# A nanobody against a radical SAM protein from Triparma

The starting design is a 119-residue nanobody set against an acidic, largely helical patch on a radical SAM core domain-containing protein from Triparma. The target shown may be just one domain of that protein.

Target sequence: MIYLATSPLPPGLIYHLGRSLYVSLTNTSVGLPLLLSRGPSFVMPESSNFSKLPDGYSPKPDQIVSAVNQLWTSDEFDDTGVTFAGAGDPLLELDTLISSANLLKSTNPSKSLTFRVNTNGLFLSPSSLASSLSSASITQVTVALNYATPSEYDSNMSPPEPTSFKTVCEFIEAFVEHDGIDKVTATCVDNGRVDVERVRSFAVDDLGVDEFKVRTYFG

Starting nanobody: QVQLVESGGGLVQAGGSLRLSCAASGYLKNIKGFGWYRQAPGKERELVAGILNVSGLTYYADSVKGRFTISRDNAKNTVYLQMNSLKPEDTAVYYCAASLYKVREPDYWGQGTQVTVSS

This is the structural model for those sequences.
Amino acid sequence: MIYLATSPLPPGLIYHLGRSLYVSLTNTSVGLPLLLSRGPSFVMPESSNFSKLPDGYSPKPDQIVSAVNQLWTSDEFDDTGVTFAGAGDPLLELDTLISSANLLKSTNPSKSLTFRVNTNGLFLSPSSLASSLSSASITQVTVALNYATPSEYDSNMSPPEPTSFKTVCEFIEAFVEHDGIDKVTATCVDNGRVDVERVRSFAVDDLGVDEFKVRTYFG
Amino acid sequence: QVQLVESGGGLVQAGGSLRLSCAASGYLKNIKGFGWYRQAPGKERELVAGILNVSGLTYYADSVKGRFTISRDNAKNTVYLQMNSLKPEDTAVYYCAASLYKVREPDYWGQGTQVTVSS
């Protein structure tokens, strides 16, 4: 039996929730950071091994692929793909995101891989973005919607100009419409100040998302 | 039920313009978007332009981008296709369509209006 020594994983690069692997590309966000929206007491479960990327660390595709492939050699984790997420918005690192997904596919040709992204959706030109992502088998997206009106969204999500509630709605509708995107999920944090069922109805009935998830607020 | 009635078709010389209208009526609550499709003789029906209900985001086929503009008047429940710089290859029957899910997968169709572009 050959013992294979594993290299330590780069800190902050990969975490897990259950058997699902998550990859962090940046700590930088657009608008209200995804984790901060969960409330001031929110922490990732200790079992996740979550931490923020170290200051000055900018993950590269080779590092991401090496770390993911190392974890996929065990049976502990789902090896059908990863979720790009973390403390920041992975779509701010689009080149790294696409290159990592493509390199994971090329180094795992026997696997049918599907990748997922968690985002605030505050990006212009969403149809072009959906095309770029789908070409790399990044075909599932989770978008933090949280509110169903312009006034609620704009005052609580801090979208940087020129982005606004219109931006996230354009993003979601463009991704739902795009033939290369398999699943669009909208999320809402139940912070006691929003009518969650109105947000659900708006997301499902008006924006056309495939799935709606409610997240717990940690006050 | 959703009913779609097109108007505005006709004969026009190359380089000219036409504006198509599509009056939508009936139960429109669940409509996710509208589209204009066209079918030339002997060809498959193809999407020309689409507009999404909530954001108003628009789509265009490459062959018409920059020349055609889809728009919607929510007060009148009417969808328009402004067609400028028309070419003979734009000759087709134009159909308005409405979709419950995706503009590219319509659920309701109008009867169509003929557009003929002479050289």
């Amino acid at each position: 039996m050959i013992y294979l020594a594993t290299s330590p994983l780069p800190p902050g690069l990969i975490y897990h929730l259950g058997r699902s692997l998550y990859v962090s590309l940046t700590n930088t966000s657009v608008g209200l950071p995804l984790l901060l929206s969960r409330g001031p007491s929110f922490v990732m479960p200790e079992s996740s091994n979550f931490s923020k990327l170290p200051d000055g660390y900018s993950p590269k595709p080779d590092q991401i692929v090496s770390a993911v492939n190392q974890l996929w050699t065990s049976d502990e984790f789902d090896d059908t793909g990863v979720t790009f997420a973390g403390a920041g918005d992975p779509l701010l690192e689009l080149d790294t995101l696409i290159s990592s997904a493509n390199l994971l596919k090329s180094t795992n040709p026997s696997k049918s891989l599907t990748f997922r992204v968690n985002t605030n959706g505050l990006f212009l030109s969403p149809s072009s973005l959906a095309s770029s992502l789908s070409s790399a088998s990044i075909t599932q997206v989770t978008v933090a919607l949280n509110y169903a009106t312009p006034s609620e969204y704009d005052s609580n999500m801090s979208p940087p100009e020129p982005t606004s509630f219109k931006t996230v709605c354009e993003f979601i509708e463009a991704f739902v419409e795009h033939d290369g995107i398999d699943k669009v999920t909208a999320t809402c944090v139940d912070n006691g100040r929003v009518d969650v069922e109105r947000v659900r109805s708006f997301a499902v009935d008006d924006l056309g998302v495939d799935e709606f998830k409610v997240r717990t607020y940690f006050g | 039920q959703v009913q779609l009635v097109e108007s505005g078709g006709g004969l026009v010389q190359a380089g000219g313009s036409l504006r198509l209208s599509c009056a939508a009526s009936g139960y429109l609550k669940n409509i996710k978007g509208f589209g204009w499709y066209r079918q030339a003789p002997g060809k498959e029906r193809e999407l020309v332009a689409g507009i999404l209900n909530v954001s108003g985001l628009t789509y265009y086929a490459d062959s018409v981008k920059g020349r055609f503009t889809i728009s919607r008047d929510n007060a009148k429940n009417t969808v328009y296709l402004q067609m400028n710089s028309l070419k003979p290859e734009d000759t087709a029957v134009y159909y308005c369509a409405a979709s419950l899910y995706k503009v590219r997968e319509p659920d309701y169709w109008g009867q169509g209006t003929q557009v003929t572009v002479s050289s």

Numbering runs sequentially along each chain and follows no antibody scheme. All structures and changes in binding described here are computational predictions, unconfirmed by measurement.

The nanobody's CDR2 lies along the target helix carrying Glu170, Glu173, Ala174 and Glu177, with its Val54 reaching toward the target's Phe202 and Leu207. CDR3 meets the end of that helix at Glu177, while Lys32 of CDR1 touches the target's Asp205 and Asp206. Each trial mutates the parent sequence, meaning the best design up to that point.

## CDR3 and CDR2 along the acidic helix

Trial 1 changes the nanobody's Val103 to Ile. The valine, in CDR3, packs against the target's Glu177 and hydrogen-bonds to it through the backbone. For the Ile103 variant, the predicted strength of binding grows. Isoleucine keeps both contacts, and the nanobody's Tyr59 gains a hydrogen bond to the target's Ser127. The extra methyl group may seat the loop more snugly against the glutamate's aliphatic stem. This becomes the parent sequence.

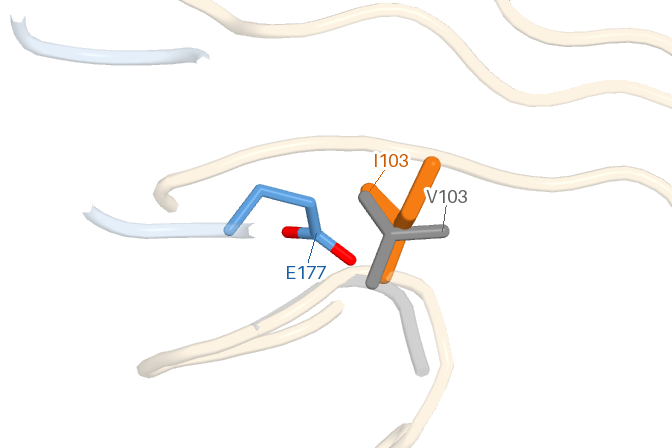
Val103 to Ile beside the target's Glu177, with the old side chain gray, the new one orange and target residues blue. In every panel, a dashed line is a polar contact in that particular model; the text goes by what most predictions agree on, which may be fewer bonds.

Trial 2 changes that same residue on Glu177, Ile103, to Asn. When this is modeled, the complex is strongly destabilized, and no reliable pose emerges. Asparagine is similar in size but polar, so the position probably needs a hydrocarbon surface. Ile103 stays.

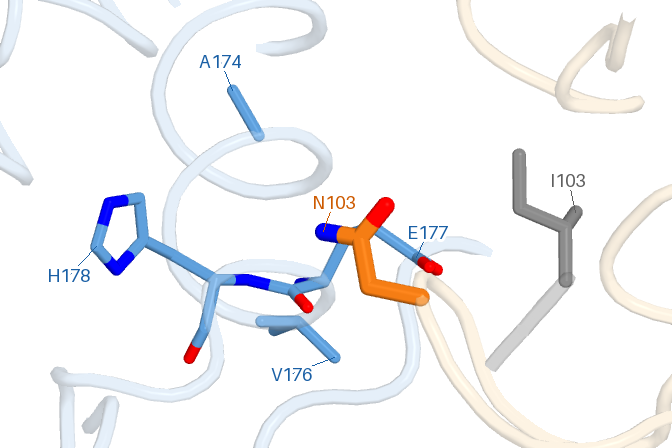
Ile103 to Asn, overlaid on the parent's pose, with the target's Ala174, Val176, Glu177 and His178.

Trial 3 pairs Ser55 to Pro with Tyr59 to Val in CDR2. The serine packs on the target's Glu170 and hydrogen-bonds to Lys166 and Glu173, partly through its backbone; the tyrosine bonds to Ser127 and leans on Glu177. Predicted binding suffers badly, leaving the nanobody's position uncertain. Proline lacks both a hydroxyl and a backbone NH, and valine lacks tyrosine's reach, so either could be responsible.

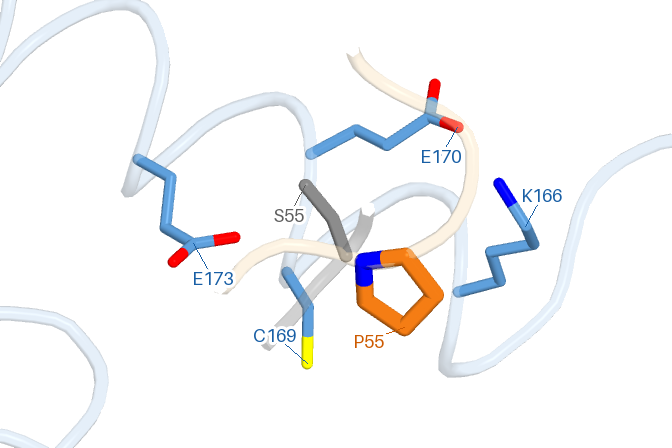
Ser55 to Pro, overlaid on the parent's pose, with the target's Lys166, Cys169, Glu170 and Glu173.

Trial 4 changes Lys102 to His in CDR3, where the lysine lies against the target's Glu177 and forms a salt bridge with Asp179. The prediction places this variant far below the parent sequence, without a dependable pose. Histidine is shorter and mostly neutral, and likely a poor partner for these carboxylates.

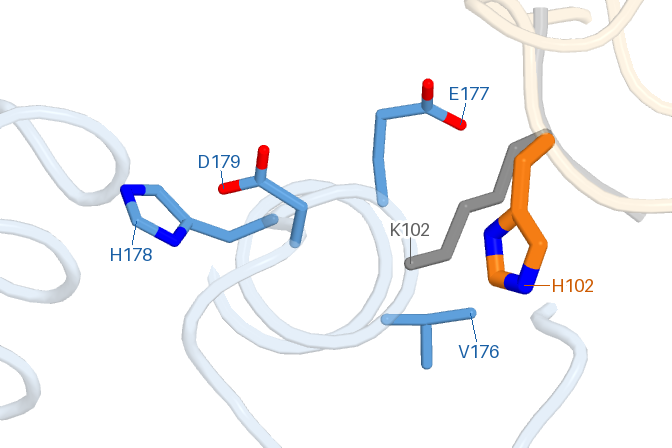
Lys102 to His near the target's Val176, Glu177, His178 and Asp179.

## The hydrophobic patch and its surroundings

Trial 5 combines Val54 to Met with Tyr59 to His. The nanobody's Val54 nestles among the target's Cys169, Glu173, Phe202, Asp206 and Leu207, with a backbone hydrogen bond to Glu173, while Tyr59 touches Ser127 and Glu177. For this variant, the expected strength of binding shrinks sharply, and the docking is unresolved. Methionine may be too long for the site, or histidine too short to replace tyrosine; the pair cannot tell us which.

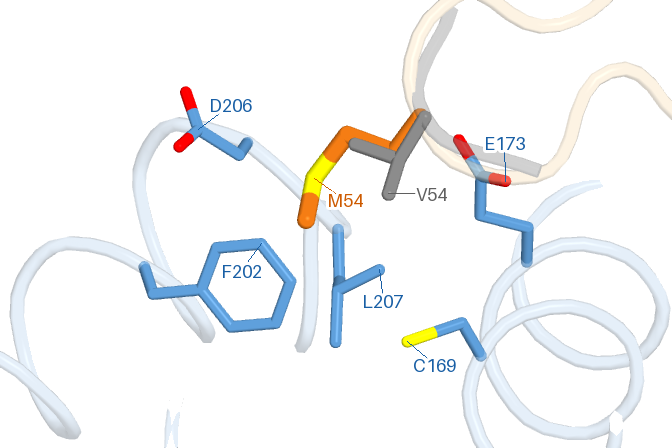
Val54 to Met, overlaid on the parent's pose, among the target's Cys169, Glu173, Phe202, Asp206 and Leu207.

Trial 6 makes Asn53 to Thr in CDR2 and Ile103 to Ala in CDR3. The asparagine only grazes the target's Glu173, whereas the isoleucine rests on Glu177. The modeled complex is severely destabilized and has no trustworthy arrangement. Lost packing at 103 would fit the earlier trials, but the threonine may contribute too.

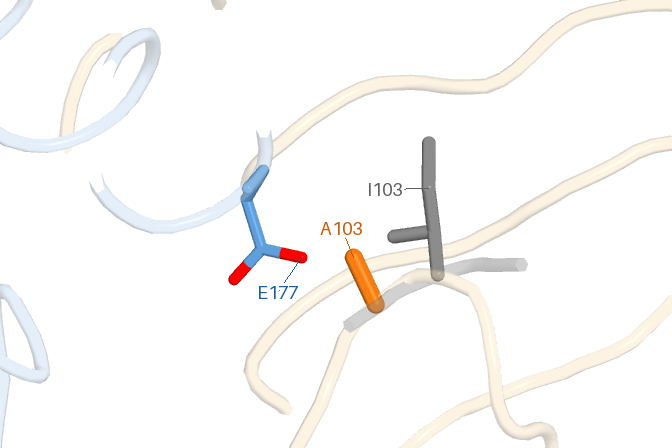
Ile103 to Ala beside the target's Glu177.

Trial 7 changes Leu57 to Gly, at a CDR2 position that covers the target's Ala174. Computed binding suffers heavily, and the nanobody finds no convincing seat. Glycine presumably uncovers this small nonpolar spot and may also loosen the loop.

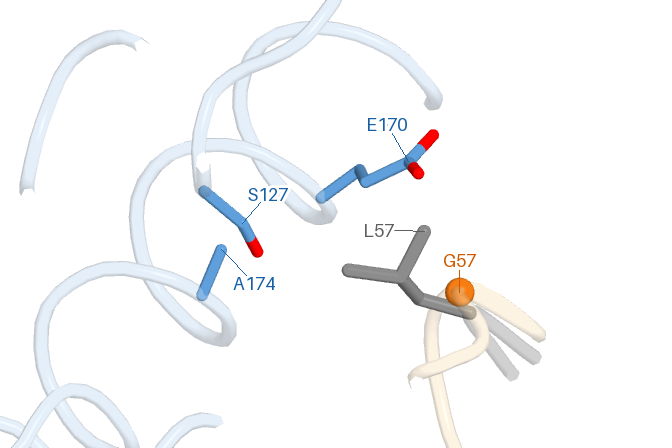
Leu57 to Gly with the target's Ser127, Glu170 and Ala174.

Trial 8 changes Val54 to Ile, at the CDR2 residue packed against the target's Cys169, Phe202 and Leu207. The calculation puts it far below the parent sequence, with no credible pose. The added methyl group that helps at 103 is poorly tolerated here, which suggests that valine already fills the available space.

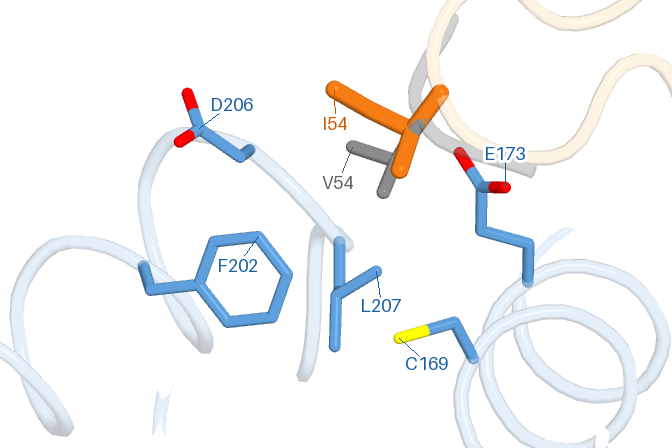
Val54 to Ile among the target's Cys169, Glu173, Phe202, Asp206 and Leu207.

## Around Glu173 and Glu177

Trial 9 couples Leu52 to Lys with Ser55 to Tyr in CDR2. The leucine packs on the target's Glu173, and the serine contacts Lys166, Glu170 and Glu173. For this pair, predicted binding weakens greatly and the pose is ill-defined. A tyrosine ring could crowd the helix where serine sits close, but the lysine's own effect cannot be separated out.

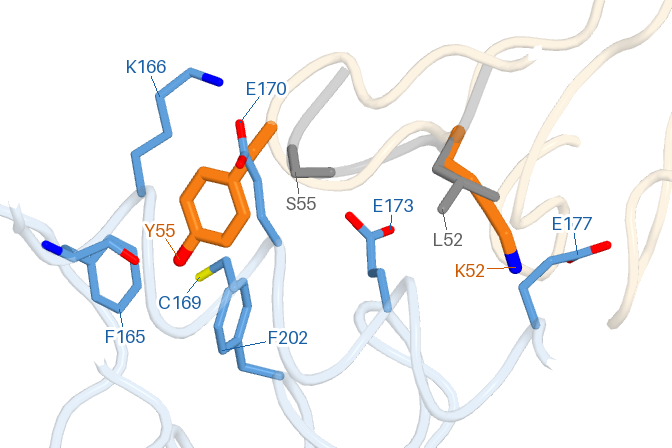
Leu52 to Lys and Ser55 to Tyr, overlaid on the parent's pose, with the target's Phe165, Lys166, Cys169, Glu170, Glu173, Glu177 and Phe202.

Trial 10 makes Leu52 to Ile and Lys102 to Ser, replacing the nanobody's leucine on Glu173 and its lysine on Glu177 and Asp179. When these are modeled, the complex is greatly destabilized and cannot be placed with confidence. Losing the charge at 102 would agree with the histidine result, although isoleucine's different branching may also matter.

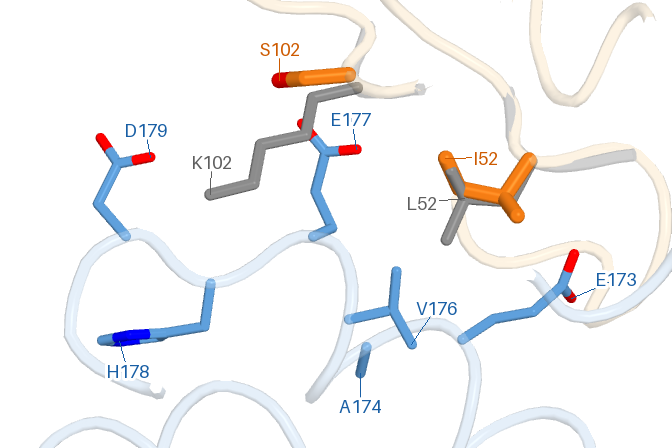
Leu52 to Ile and Lys102 to Ser, overlaid on the parent's pose, with the target's Glu173, Ala174 and Val176 through Asp179.

Trial 11 combines Val54 to Arg with Ile103 to Asn, altering the residues that pack on the target's Phe202 patch and on Glu177. Expected binding drops steeply, with no reliable geometry. Asn103 alone already does this, so we learn little about arginine, though it looks too large for valine's place.

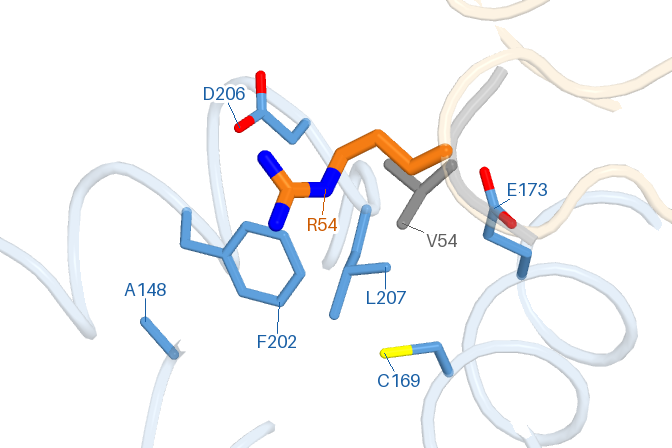
Val54 to Arg, overlaid on the parent's pose, with the target's Ala148, Cys169, Glu173, Phe202, Asp206 and Leu207.

Trial 12 changes Asn53 to Lys, at the CDR2 residue that just brushes the target's Glu173. The prediction places it above the parent sequence. Lys53 forms a salt bridge with the target's Asp206 and a backbone hydrogen bond to Glu173, and the nanobody's Leu57 picks up packing on Glu170. A long cationic side chain apparently reaches an acid that asparagine leaves unpaired. The parent sequence now carries Lys53 and Ile103.

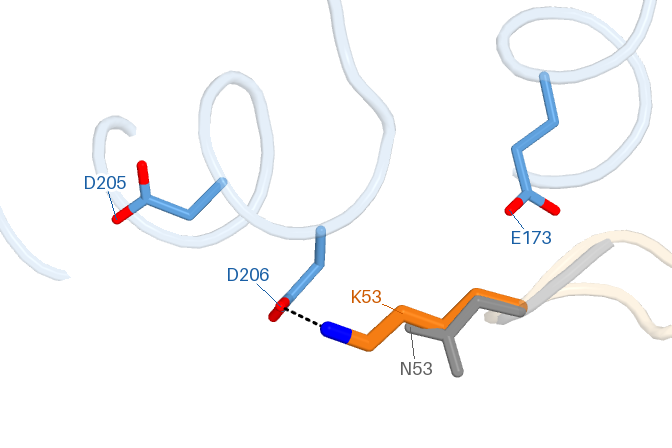
Asn53 to Lys with the target's Glu173, Asp205 and Asp206.

Trial 13 returns Ile103 to Val in this new background, shortening the side chain that rests on the target's Glu177. For the Val103 variant, the computed strength of binding shrinks sharply. The backbone hydrogen bond survives, but the packing on Glu177 goes, as does that of the nanobody's Lys32 on Asp206. This supports a role for the extra methyl, though the contacts only partly explain so large a drop.

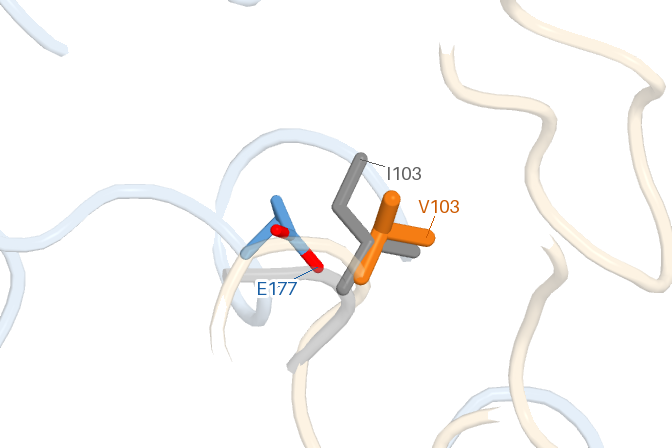
Ile103 to Val beside the target's Glu177.

Trial 14 changes Ser55 to Gly, where the nanobody's serine lies on Glu170 and hydrogen-bonds to Lys166 and Glu173. The modeled complex is badly destabilized and loses its defined pose. Glycine can still make backbone bonds, so the likely costs are the missing hydroxyl and a floppier loop.

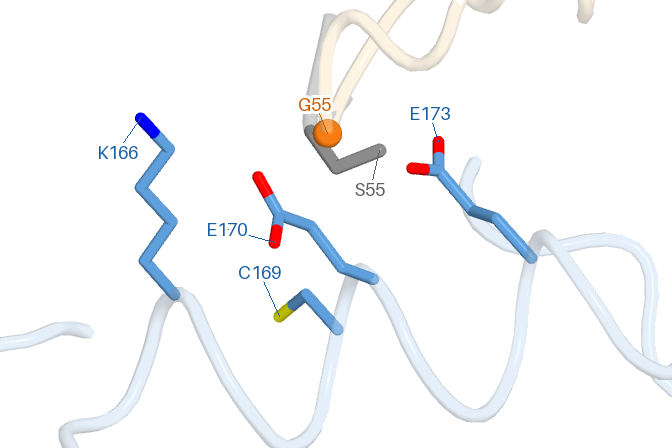
Ser55 to Gly with the target's Lys166, Cys169, Glu170 and Glu173.

## CDR1, CDR2 and the stretch from Asp205 to Gly208

Trial 15 changes Lys29 to Gly in CDR1, where the lysine makes only glancing contact with the target's Asp205 and Asp206. Predicted binding is essentially unaffected. Glycine still skims Asp205, and the lysine seems too peripheral for its charge to matter. The parent sequence is unchanged.

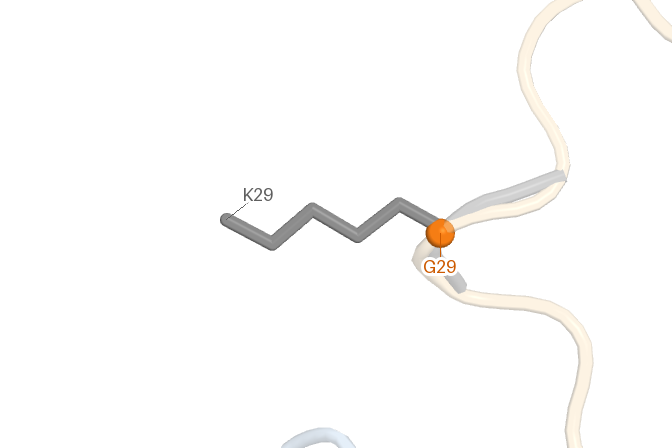
Lys29 to Gly, with no target residue near enough to be drawn.

Trial 16 changes Lys32 to Leu. This CDR1 lysine hydrogen-bonds to the backbone of the target's Asp205 and packs along Asp205, Asp206 and Gly208. The calculation puts the variant far below the parent sequence and yields no dependable pose. Leucine's side chain can neither donate that bond nor complement the nearby acids, which probably accounts for the loss.

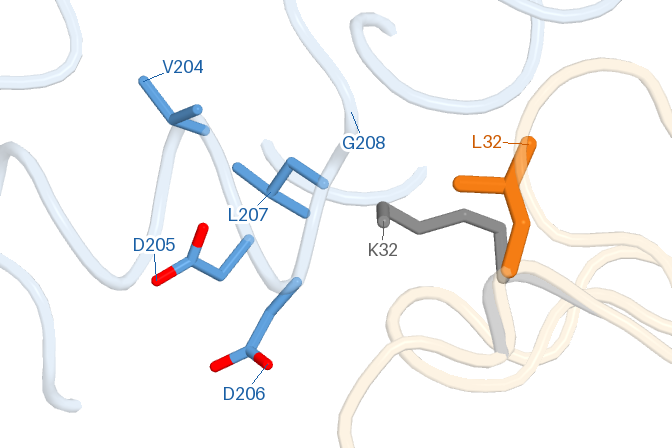
Lys32 to Leu, overlaid on the parent's pose, with the target's Val204 through Gly208.

Trial 17 combines Lys29 to Gly with Leu52 to Arg. The nanobody's lysine hardly touches Asp205 and Asp206, and its leucine packs on Glu173. For this variant, the predicted strength of binding grows. Arg52 keeps that packing, forms salt bridges with the target's Glu173 and Glu177, and hydrogen-bonds to the backbone of Leu207. Gly29 remains marginal, and Tyr59 loses its bond to Ser127. Because Gly29 alone makes little difference, the gain most likely comes from arginine, whose stem replaces leucine while its guanidinium engages the acids. Both mutations are kept.

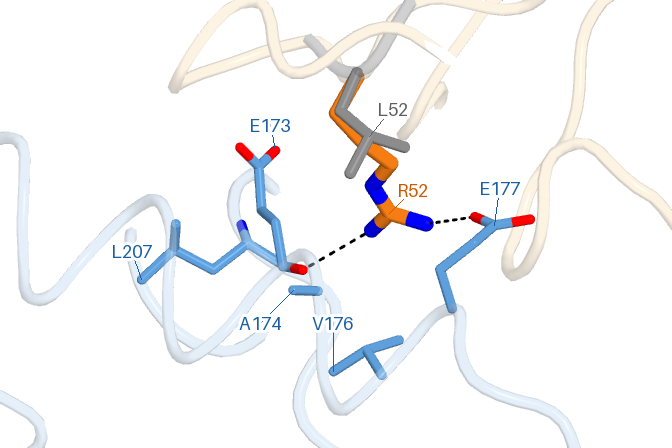
Leu52 to Arg with the target's Glu173, Ala174, Val176, Glu177 and Leu207.

## The resulting interface

The best design overall comes from trial 17 and carries Gly29, Arg52, Lys53 and Ile103. It has a confidently modeled interface and is predicted to bind far better than the starting nanobody.

Final nanobody: QVQLVESGGGLVQAGGSLRLSCAASGYLGNIKGFGWYRQAPGKERELVAGIRKVSGLTYYADSVKGRFTISRDNAKNTVYLQMNSLKPEDTAVYYCAASLYKIREPDYWGQGTQVTVSS

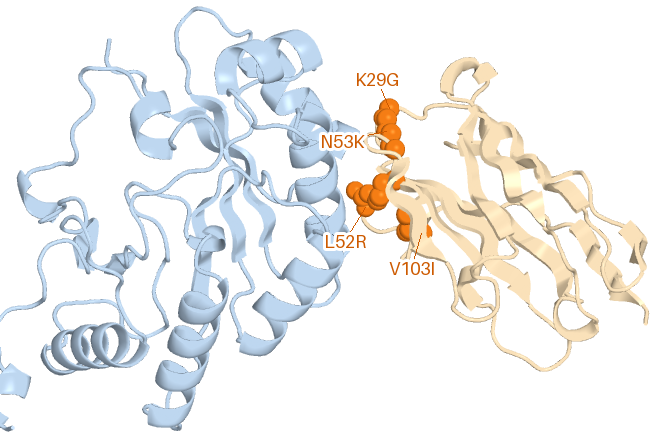
The whole final complex, with the target pale blue, the nanobody pale orange and side chains that differ from the start as orange spheres.

The predictions favor long, positively charged side chains that reach specific partners on this acidic surface. On the nanobody, that means Arg52 for Glu173 and Glu177, Lys53 for Asp206, Lys32 for the Asp205 backbone, and Lys102 for Asp179. Charge at the fringe, as at 29, appears dispensable.

Among those charges, the models prefer closely fitted side chains: valine at 54 in the hydrophobic patch, leucine at 57 over Ala174, isoleucine at 103 on Glu177, and a small hydroxyl-bearing serine at 55. The nanobody's Tyr59 also rests on Glu177, but is never mutated alone. In the final model, its Tyr101 contacts the target's Val176 and Asp210, Arg104 pairs with Asp179, and Glu105 sits near that same aspartate as a like charge; none of these is tested.

The changes to avoid, as far as the predictions go, are extra bulk at 54, glycine at 55 or 57, a smaller or polar residue at 103, and loss of the lysine at 32 or 102.